Side-chain swaps in a minibinder for CB1 cannabinoid receptor-interacting protein 1

The binder covers a patch of loops, strands and a short helix on CB1 cannabinoid receptor-interacting protein 1 from Siluroidei, the catfishes. Lysines and arginines make much of this surface positive, with aromatic side chains among them. All structures and binding changes here come from computer modelling of the interface, and none is measured.

Target sequence, possibly a single domain of the protein: MIGVPQLIKIAFSLKSTSGEGHVFFKADGTRFDQNRTIKLLTGTKYKIEVTVKPGAAEVTSMSIGGVMFPLEQKSKDPQAVVYSAMYNTEGVAHTKSGKRECVQVGIKFMSAGLFETTWQVKFYNYKKRNHCQWGSSFRSIEYQCKTIDPHGLMSISKETYL

Starting binder, 87 residues: LEAAFEELAPQLPGGAFAEFEAADRRLLRAFRREVREGRRRFRSRGAFRRYRRRLRRELYRLENRLEDLDLEASDRREAREARRRGQ

A model of the two together, with the target as the first chain:
């Protein structure tokens, strides 16, 4: 079972269930491990939609921040499959000044291996929600991935905020 | 060229910009002036795009600094209140 690398695209769409719905990032330059920081509120829920291309690349599970999600398949055709879930930040403490959090993101595929990445995040409590909307909005984060080993970790060749 | 700045305005960090203006009015005024005059003096689209990216970077830096100062004050207040409750 020696294969040509399969190309898989994974797009994460995050939407707040409160306020405007858009999620923002801020530019941290080289101050932290990543140059962008995703800004999220604690004590709320985010609708996550995951689009996988091609549609034959079936997902068995997804995790964000150590929380496993049962995925609801919203649509599927040969070109893409879309899943949705709710990411709950209730009980998450706000991030102290000068700090950033690492939020682990994983997707296990039926037969295409494992996708893993880390989001650099800052969590804001509700009274600081205006800061949470400073910076740049984005609709999704897209990953271009390659898989050679159906039991192994995917290689991420490109990450794009859209 | 003014129309191009109008297209760019929504991409500037808007939330903190008004709040920061009074605290660093001279810097913001200088950046606004450079954007207005610099656009008219660029020799190429590439030079204009590089200047725009630099200006955006500086505005993000100022926004981040204001945010950090406010959050630092909140963290100190929170720590003081927690000590009072834990006595």
């Amino acid at each position: 079972m020696i294969g040509v690398p399969q190309l898989i695209k994974i797009a994460f769409s995050l939407k707040s269930t409160s306020g405007e719905g858009h999620v923002f990032f801020k530019a941290d330059g080289t101050r932290f491990d990543q140059n962008r920081t995703i800004k999220l509120l604690t004590g709320t829920k985010y609708k996550i939609e995951v689009t996988v291309k091609p549609g034959a690349a079936e997902v068995t599970s997804m995790s964000i921040g150590g929380v496993m999600f049962p995925l609801e398949q919203k649509s599927k055709d040969p070109q893409a499959v879309v899943y949705s879930a709710m990411y709950n930040t209730e009980g998450v403490a706000h991030t102290k000044s000068g700090k950033r959090e690492c939020v682990q993101v994983g997707i296990k595929f039926m037969s295409a291996g494992l996708f893993e990445t880390t989001w650099q995040v800052k969590f804001y409590n509700y009274k600081k929600r205006n800061h949470c909307q400073w910076g740049s909005s984005f609709r999704s984060i897209e990953y271009q991935c390659k898989t050679i080993d159906p039991h192994g970790l995917m290689s991420i060749s490109k990450e794009t905020y859209l | 060229l003014e129309a191009a700045f109008e297209e760019l305005a929504p991409q500037l960090p808007g939330g903190a910009f008004a709040e920061f203006e009074a605290a660093d009015r001279r810097l913001l005024r200088a950046f606004r002036r450079e954007v207005r005059e610099g656009r008219r003096r660029f020799r190429s689209r590439g030079a204009f795009r590089r200047y725009r990216r630099r200006l955006r970077r500086e505005l993000y830096r100022l926004e981040n600094r204001l945010e950090d100062l406010d959050l630092e004050a909140s963290d100190r207040r929170e720590a003081r209140e927690a000590r009072r409750r834990g006595q």

The starting binder meets the target through its third helix, where Glu67, Asp68 and Asp70 pair with positive side chains. Each variant is made from the best design so far, the parent sequence, and compared with it. Swaps are always in the binder.

The first variant is Arg61Asn, on helix 3, where the arginine has no lasting contact with the target. With this swap applied, binding is presumably maintained. The asparagine finds no partner either, so the position seems to matter little in this pose. The parent sequence stays.

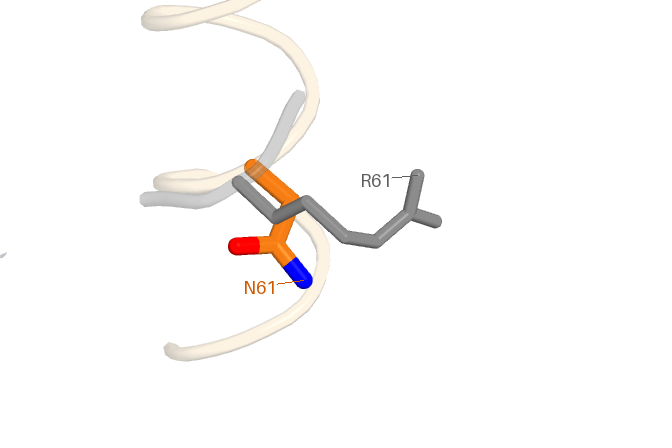
Arg61Asn, with no target residue near enough to draw; close-ups show the old side chain in gray, the new one in orange and target residues in blue. Here and below, any dashes link polar atoms that lie close in one sampled model; the text follows the consensus of the predictions, so the two can differ.

Glu78Asp shortens an acid late in helix 3 that only grazes the target's His94, Lys96 and Asn125. Think of it as a large downgrade to predicted binding. The variant has no reliable placement on the target. Aspartate keeps the charge but has less reach and favors helices less, which may matter, though such faint contacts hardly explain the loss.

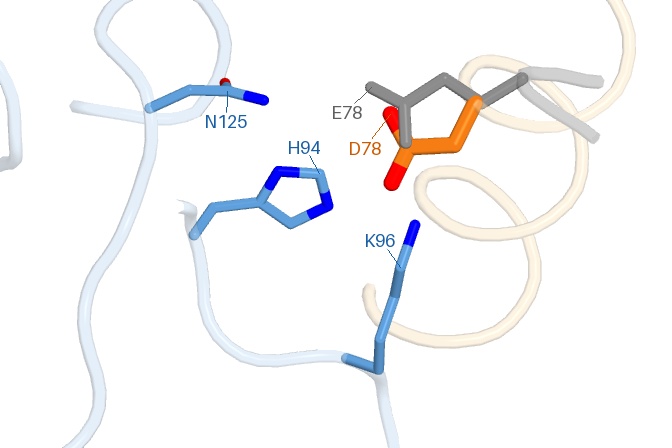
Glu78Asp beside the target's His94, Lys96 and Asn125.

Asp75Asn neutralizes a helix 3 residue that hydrogen bonds to the target's His94 and to both the side chain and backbone of Ser97. In terms of modelled binding, it is a long step backward, and the complex becomes uncertain. The two side chains are nearly the same size, so the likely loss is the charge, along with one hydrogen bond acceptor.

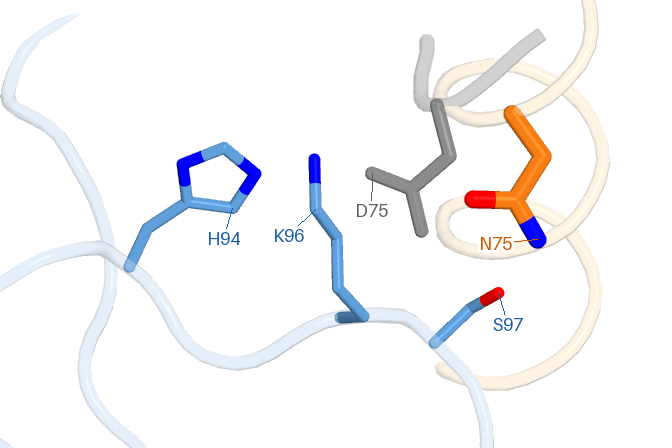
Asp75Asn with the target's His94, Lys96 and Ser97.

Glu19Arg and Glu67Trp come together. Glu19, on helix 2, has no regular partner. Glu67 forms salt bridges with the target's Lys26 and Lys39, hydrogen bonds to Tyr124, and lies against Lys26, Tyr124, His131 and Trp134. Given these swaps, the variant is expected to fall far short of the parent sequence in binding. No dependable pose emerges. Losing the lysines' partner is the obvious suspect, but the pair cannot separate the two effects.

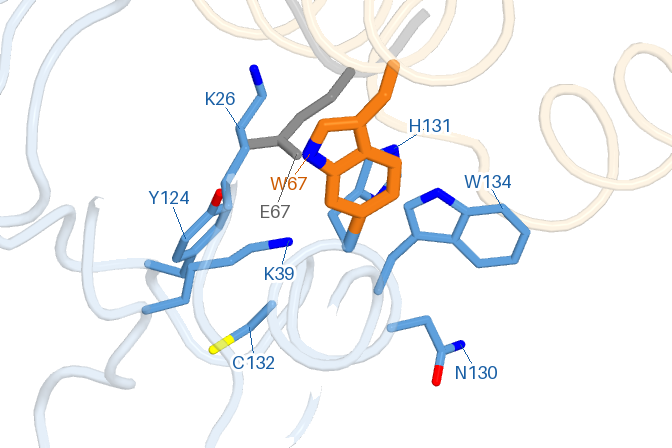
Glu67Trp among target residues including Lys26, Lys39, Tyr124, His131 and Trp134.

Glu78Tyr puts an aromatic ring where the glutamate brushes the target's His94, Lys96 and Asn125. Predicted binding under this swap is impaired, and the binder's placement is doubtful. Since both a shorter acid and a neutral ring fare badly, the position may need length and negative charge together.

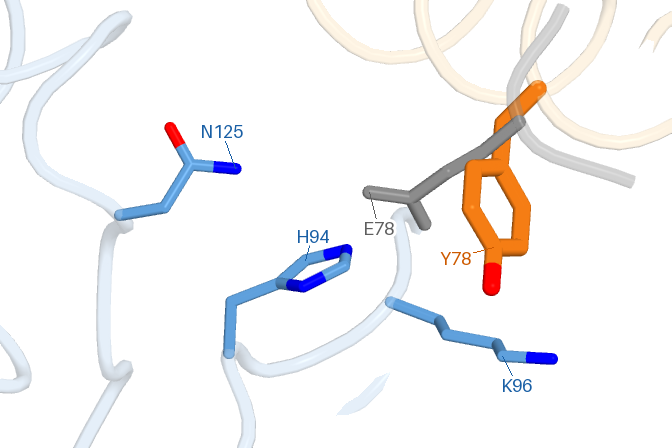
Glu78Tyr near the target's His94, Lys96 and Asn125.

Asp70Ser changes a helix 3 acid that pairs with the target's Lys128 and both touches and hydrogen bonds to His131. Relative to the parent sequence, it probably binds worse. The model settles on no clear pose. Serine can still hydrogen bond, but it is shorter and uncharged, so it plausibly serves both partners less well.

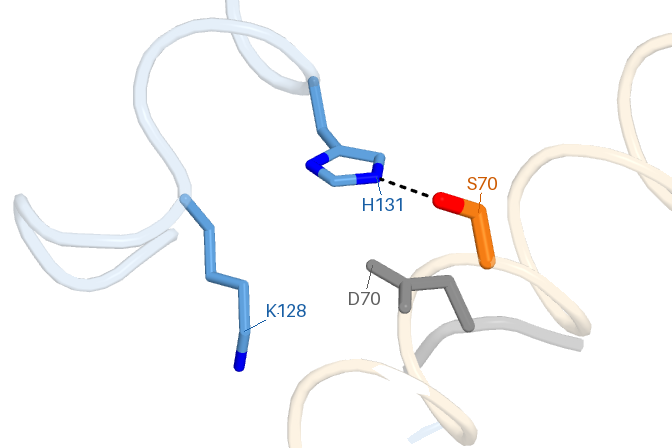
Asp70Ser with the target's Lys128 and His131.

Arg52Glu reverses a charge on helix 3 at a position that makes no consistent contact with the target. With it applied, binding is presumably much enhanced. Glu52 has no partner either, but the binder shifts, bringing its Phe17, on helix 2, against the target's Asn130, His131 and Trp134. Meanwhile Glu63 loses its hydrogen bond to the target's Gly135 backbone, Glu67 leaves Trp134, and Asp70 loses its salt bridge to Lys128. The effect looks indirect: an acid may ease repulsion within this arginine-rich stretch of the binder, or toward the positive target surface. This variant becomes the parent sequence.

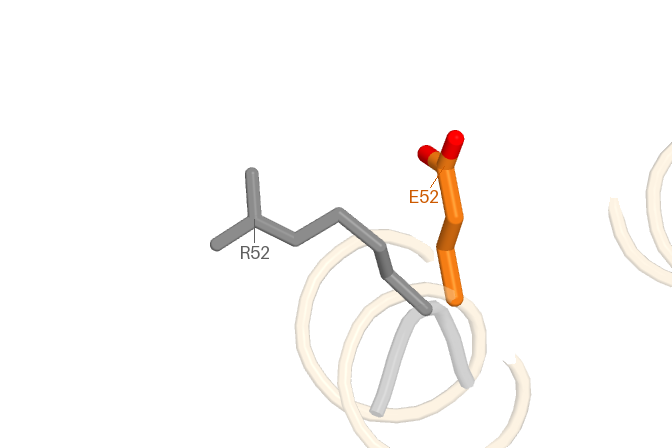
Arg52Glu, with no target residue close enough to appear.

The next variant combines Phe20Ala and Glu78Met. In the shifted pose, Phe20 on helix 2 rests on the target's His131 and Trp134, while Glu78 just reaches Lys127 and Lys128. Think of the pair as a large downgrade to computed binding. It yields no trustworthy complex. Alanine removes a ring from an aromatic cluster and methionine removes a charge near lysines, so either could be responsible.

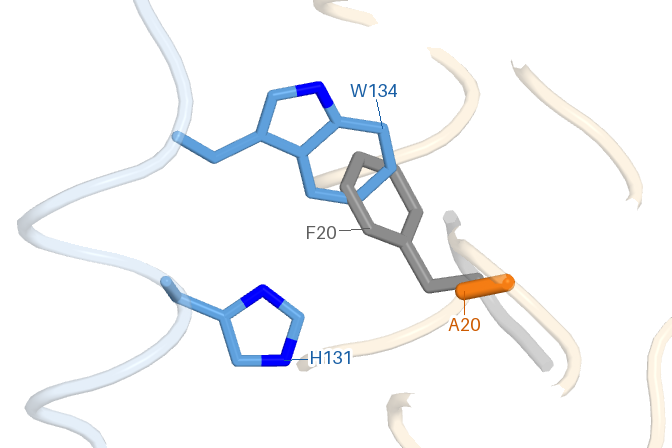
Phe20Ala against the target's His131 and Trp134.

Glu67Trp now comes alone. The glutamate bridges the target's Lys26 and Lys39, and both contacts and hydrogen bonds to Tyr124 and His131. In terms of predicted binding, the swap is a major step backward, with no convincing pose. It evidently does harm without Glu19Arg. Although the neighbors include aromatic rings, the site appears to need a carboxylate that can satisfy lysines and hydrogen bond donors at once.

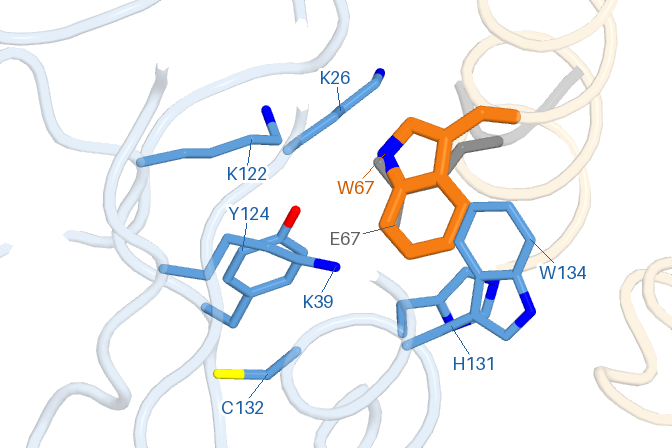
Glu67Trp among target residues including Lys26, Lys39, Lys122, Tyr124 and His131.

Asp24Ser on helix 2 and Glu63Lys on helix 3 replace two acids that lie against the target's Trp134. Given both, the variant is expected to bind far more weakly than the parent sequence. Its placement is unresolved. Lys63 could be repelled by the target's nearby Lys26 and Lys39, and Ser24 offers the tryptophan less surface, but their shares are unknown.

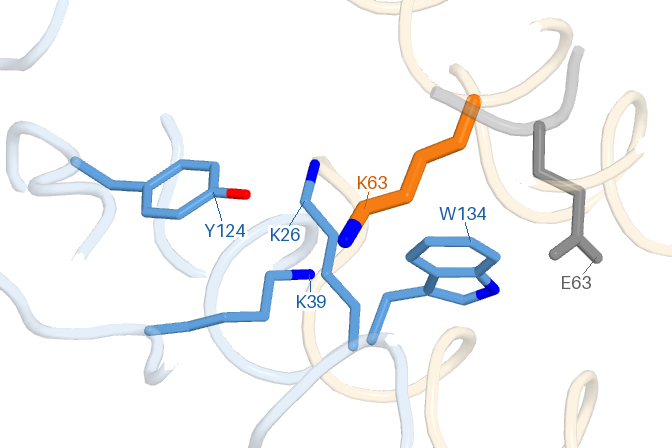
Glu63Lys with the target's Lys26, Lys39, Tyr124 and Trp134.

Ala18Pro arrives with Asn64Thr. Ala18, on helix 2, has no stable target contact. Asn64, on helix 3, touches the target's Lys26 and hydrogen bonds to it, to Asp28 and to the Ala27 backbone. Modelled binding under these swaps is improved. Pro18 remains without a partner, while Thr64 sits against Lys26 and Asp28 and hydrogen bonds to Arg31. The binder's Arg61 now touches Arg31 too, and Glu63 takes over the Lys26 salt bridge from Glu67. Glu67 and Asp70 each give up a contact with His131. A better fit to the Arg31 loop could explain the gain, as could proline stiffening the binder near the start of helix 2. Both swaps are carried forward.

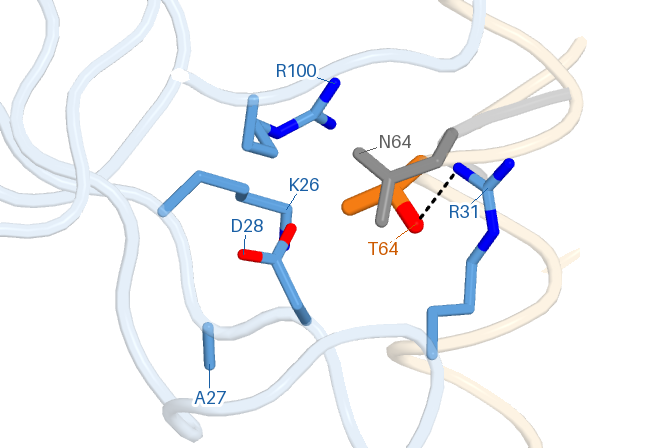
Asn64Thr with the target's Lys26, Ala27, Asp28, Arg31 and Arg100.

Glu7Arg, at a helix 1 position with no settled target contact, is paired with Arg65Tyr, where the helix 3 arginine leans on the target's Arg31. Relative to the parent sequence, this variant probably binds much worse. No credible pose is found. The ring may fit poorly beside Arg31, or the charge reversal at position 7 may act from a distance.

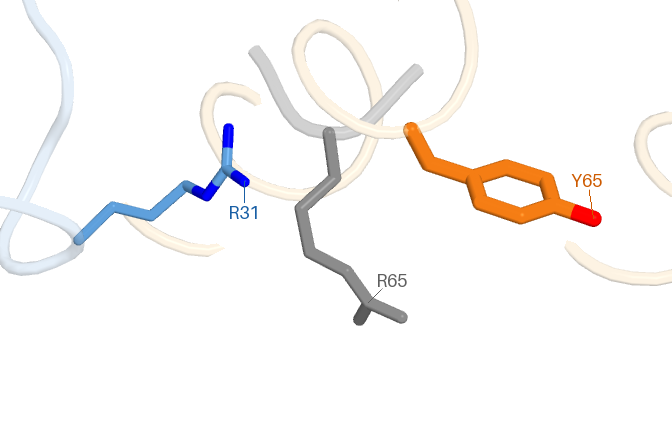
Arg65Tyr beside the target's Arg31.

Asp24Ser returns, this time with Phe42Ile. Asp24 touches the target's Trp134, and Phe42 sits in a binder loop with no persistent target contact. With both applied, binding is presumably much reduced, and the binder has no well-defined position. Asp24Ser has now appeared in two poorly scoring pairs, but neither isolates it.

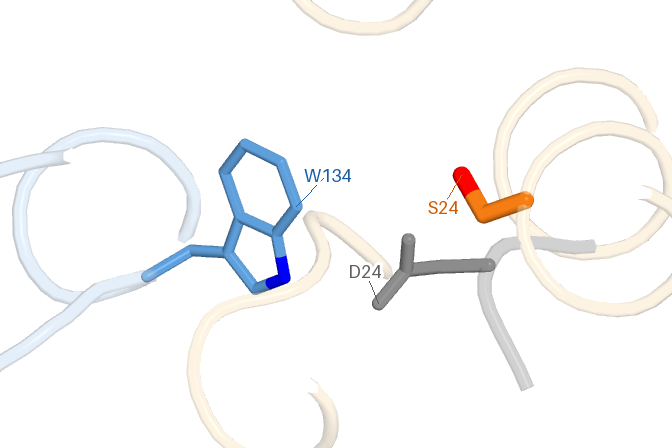
Asp24Ser beside the target's Trp134.

Arg61Asn is tried again, with Thr64Asp. Arg61 now rests on the target's Arg31, and Thr64 touches Lys26 and Asp28 while hydrogen bonding to Arg31. Think of this pair as an upgrade to predicted binding. Asn61 nestles against the target's loop, hydrogen bonding to the backbone of Gly29, Thr30 and Arg31 and to the Thr30 side chain. Asp64 forms salt bridges with Lys26 and Arg100, at the price of sitting near the like-charged Asp28. The binder's Glu67 regains its hydrogen bond to His131 but loses contact with Trp134. Both new side chains seem well matched: a small amide for exposed backbone, and an acid between two bases. Arg61Asn alone made little difference in the starting design, so its value may depend on the new pose or on Asp64, and neither swap can take sole credit. Both join the parent sequence.

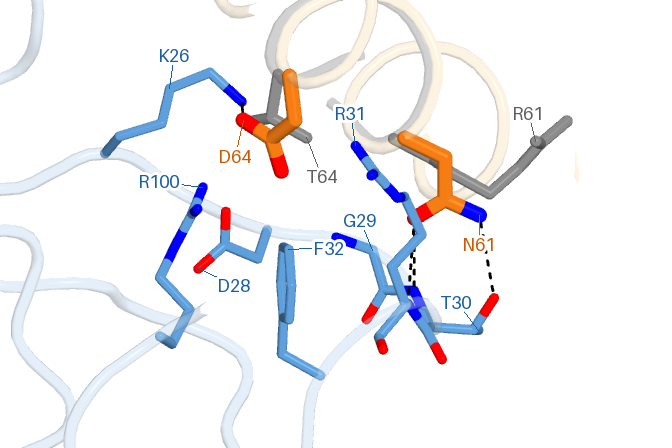
Thr64Asp and Arg61Asn with the target's Lys26, Asp28 through Phe32, and Arg100.

Arg65Tyr is next tested by itself, with the arginine still against the target's Arg31. In terms of computed binding, it is a large step backward. Tyr65 only skims Arg31. The binder's Asp64 gains a salt bridge to Arg31 and Glu67 one to Lys26, but Tyr60 loses its backbone hydrogen bond to Lys26, and Asn61 loses its contact with Gly29 and its bond to the Thr30 backbone. The tyrosine seems to unsettle the close fit along this loop, and extra salt bridges do not compensate.

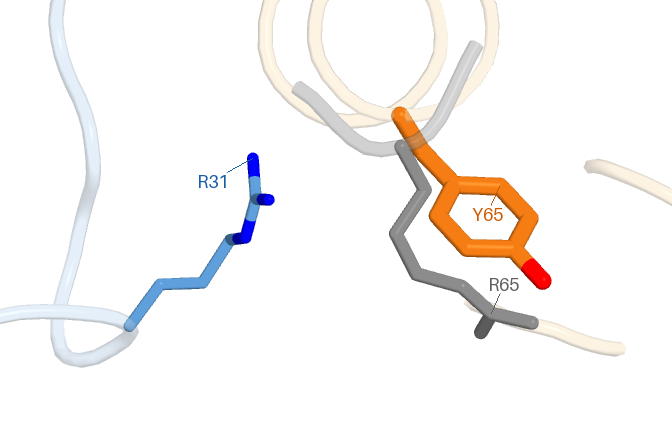
Arg65Tyr next to the target's Arg31.

Phe42Ile also gets a variant of its own, at the loop position that lacks a regular target partner. Given this swap, the variant is expected to fall far below the parent sequence in binding, and its pose is unreliable. Interface contacts do not explain this; the ring may support the binder's own fold. The swap could also account for the earlier loss alongside Asp24Ser.

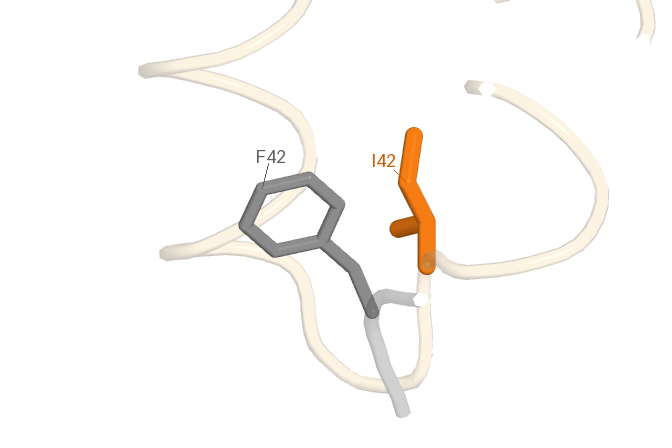
Phe42Ile, with no target residue within drawing range.

Gly38Ala adds a methyl group on helix 2, where the glycine has no sustained target contact. Predicted binding under this swap is about preserved. Ala38 gains no partner, and although the binder's Arg65 and Asp68 lose their contacts with the target's Arg31, the overall result hardly moves. The parent sequence is kept.

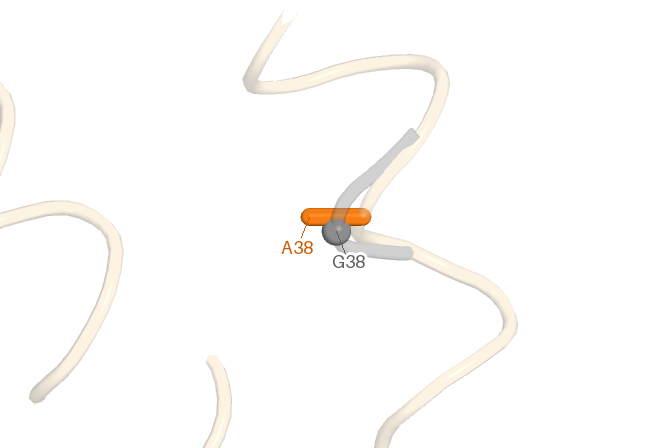
Gly38Ala, with no target residue nearby to show.

The best design carries Ala18Pro, Arg52Glu, Arg61Asn and Asn64Asp, the last reached by way of threonine. Its interface is modelled with confidence, and it is predicted to bind far better than the starting binder.

Final sequence: LEAAFEELAPQLPGGAFPEFEAADRRLLRAFRREVREGRRRFRSRGAFRRYERRLRRELYNLEDRLEDLDLEASDRREAREARRRGQ

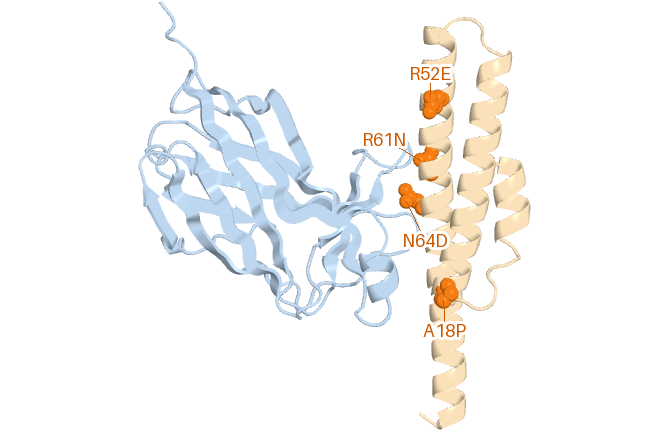
The final complex, with the target in pale blue, the binder in pale orange and the side chains that differ from the start as orange spheres.

The predictions favor a binder that lays a row of acids along this target's positive side chains. On helix 3, Glu63 and Asp64 meet the target's Lys26, and Asp64 also reaches Arg100. Glu67 pairs with Lys39 and Lys122 and hydrogen bonds to Tyr124 and His131. Asp68 meets Arg31 and Lys122, Asp70 hydrogen bonds to His131, and Asp75 and Glu78 pair with Lys128.

Two other features flank that row. The target's loop from Gly29 to Arg31 appears to suit a small amide at binder position 61, with Tyr60 and Arg65 alongside. The target's His131 and Trp134 take aromatic packing from the binder's Phe17 and Phe20, though neither ring is tested alone. Away from the interface, the models favor glutamate at 52 and keeping phenylalanine at 42.

The predictions argue against neutral replacements for the acids at 67, 70, 75 and 78, against shortening Glu78, and against tyrosine at 65. They also counsel caution with residues that seem idle, since large computed gains and losses both come from positions with no direct hold on the target.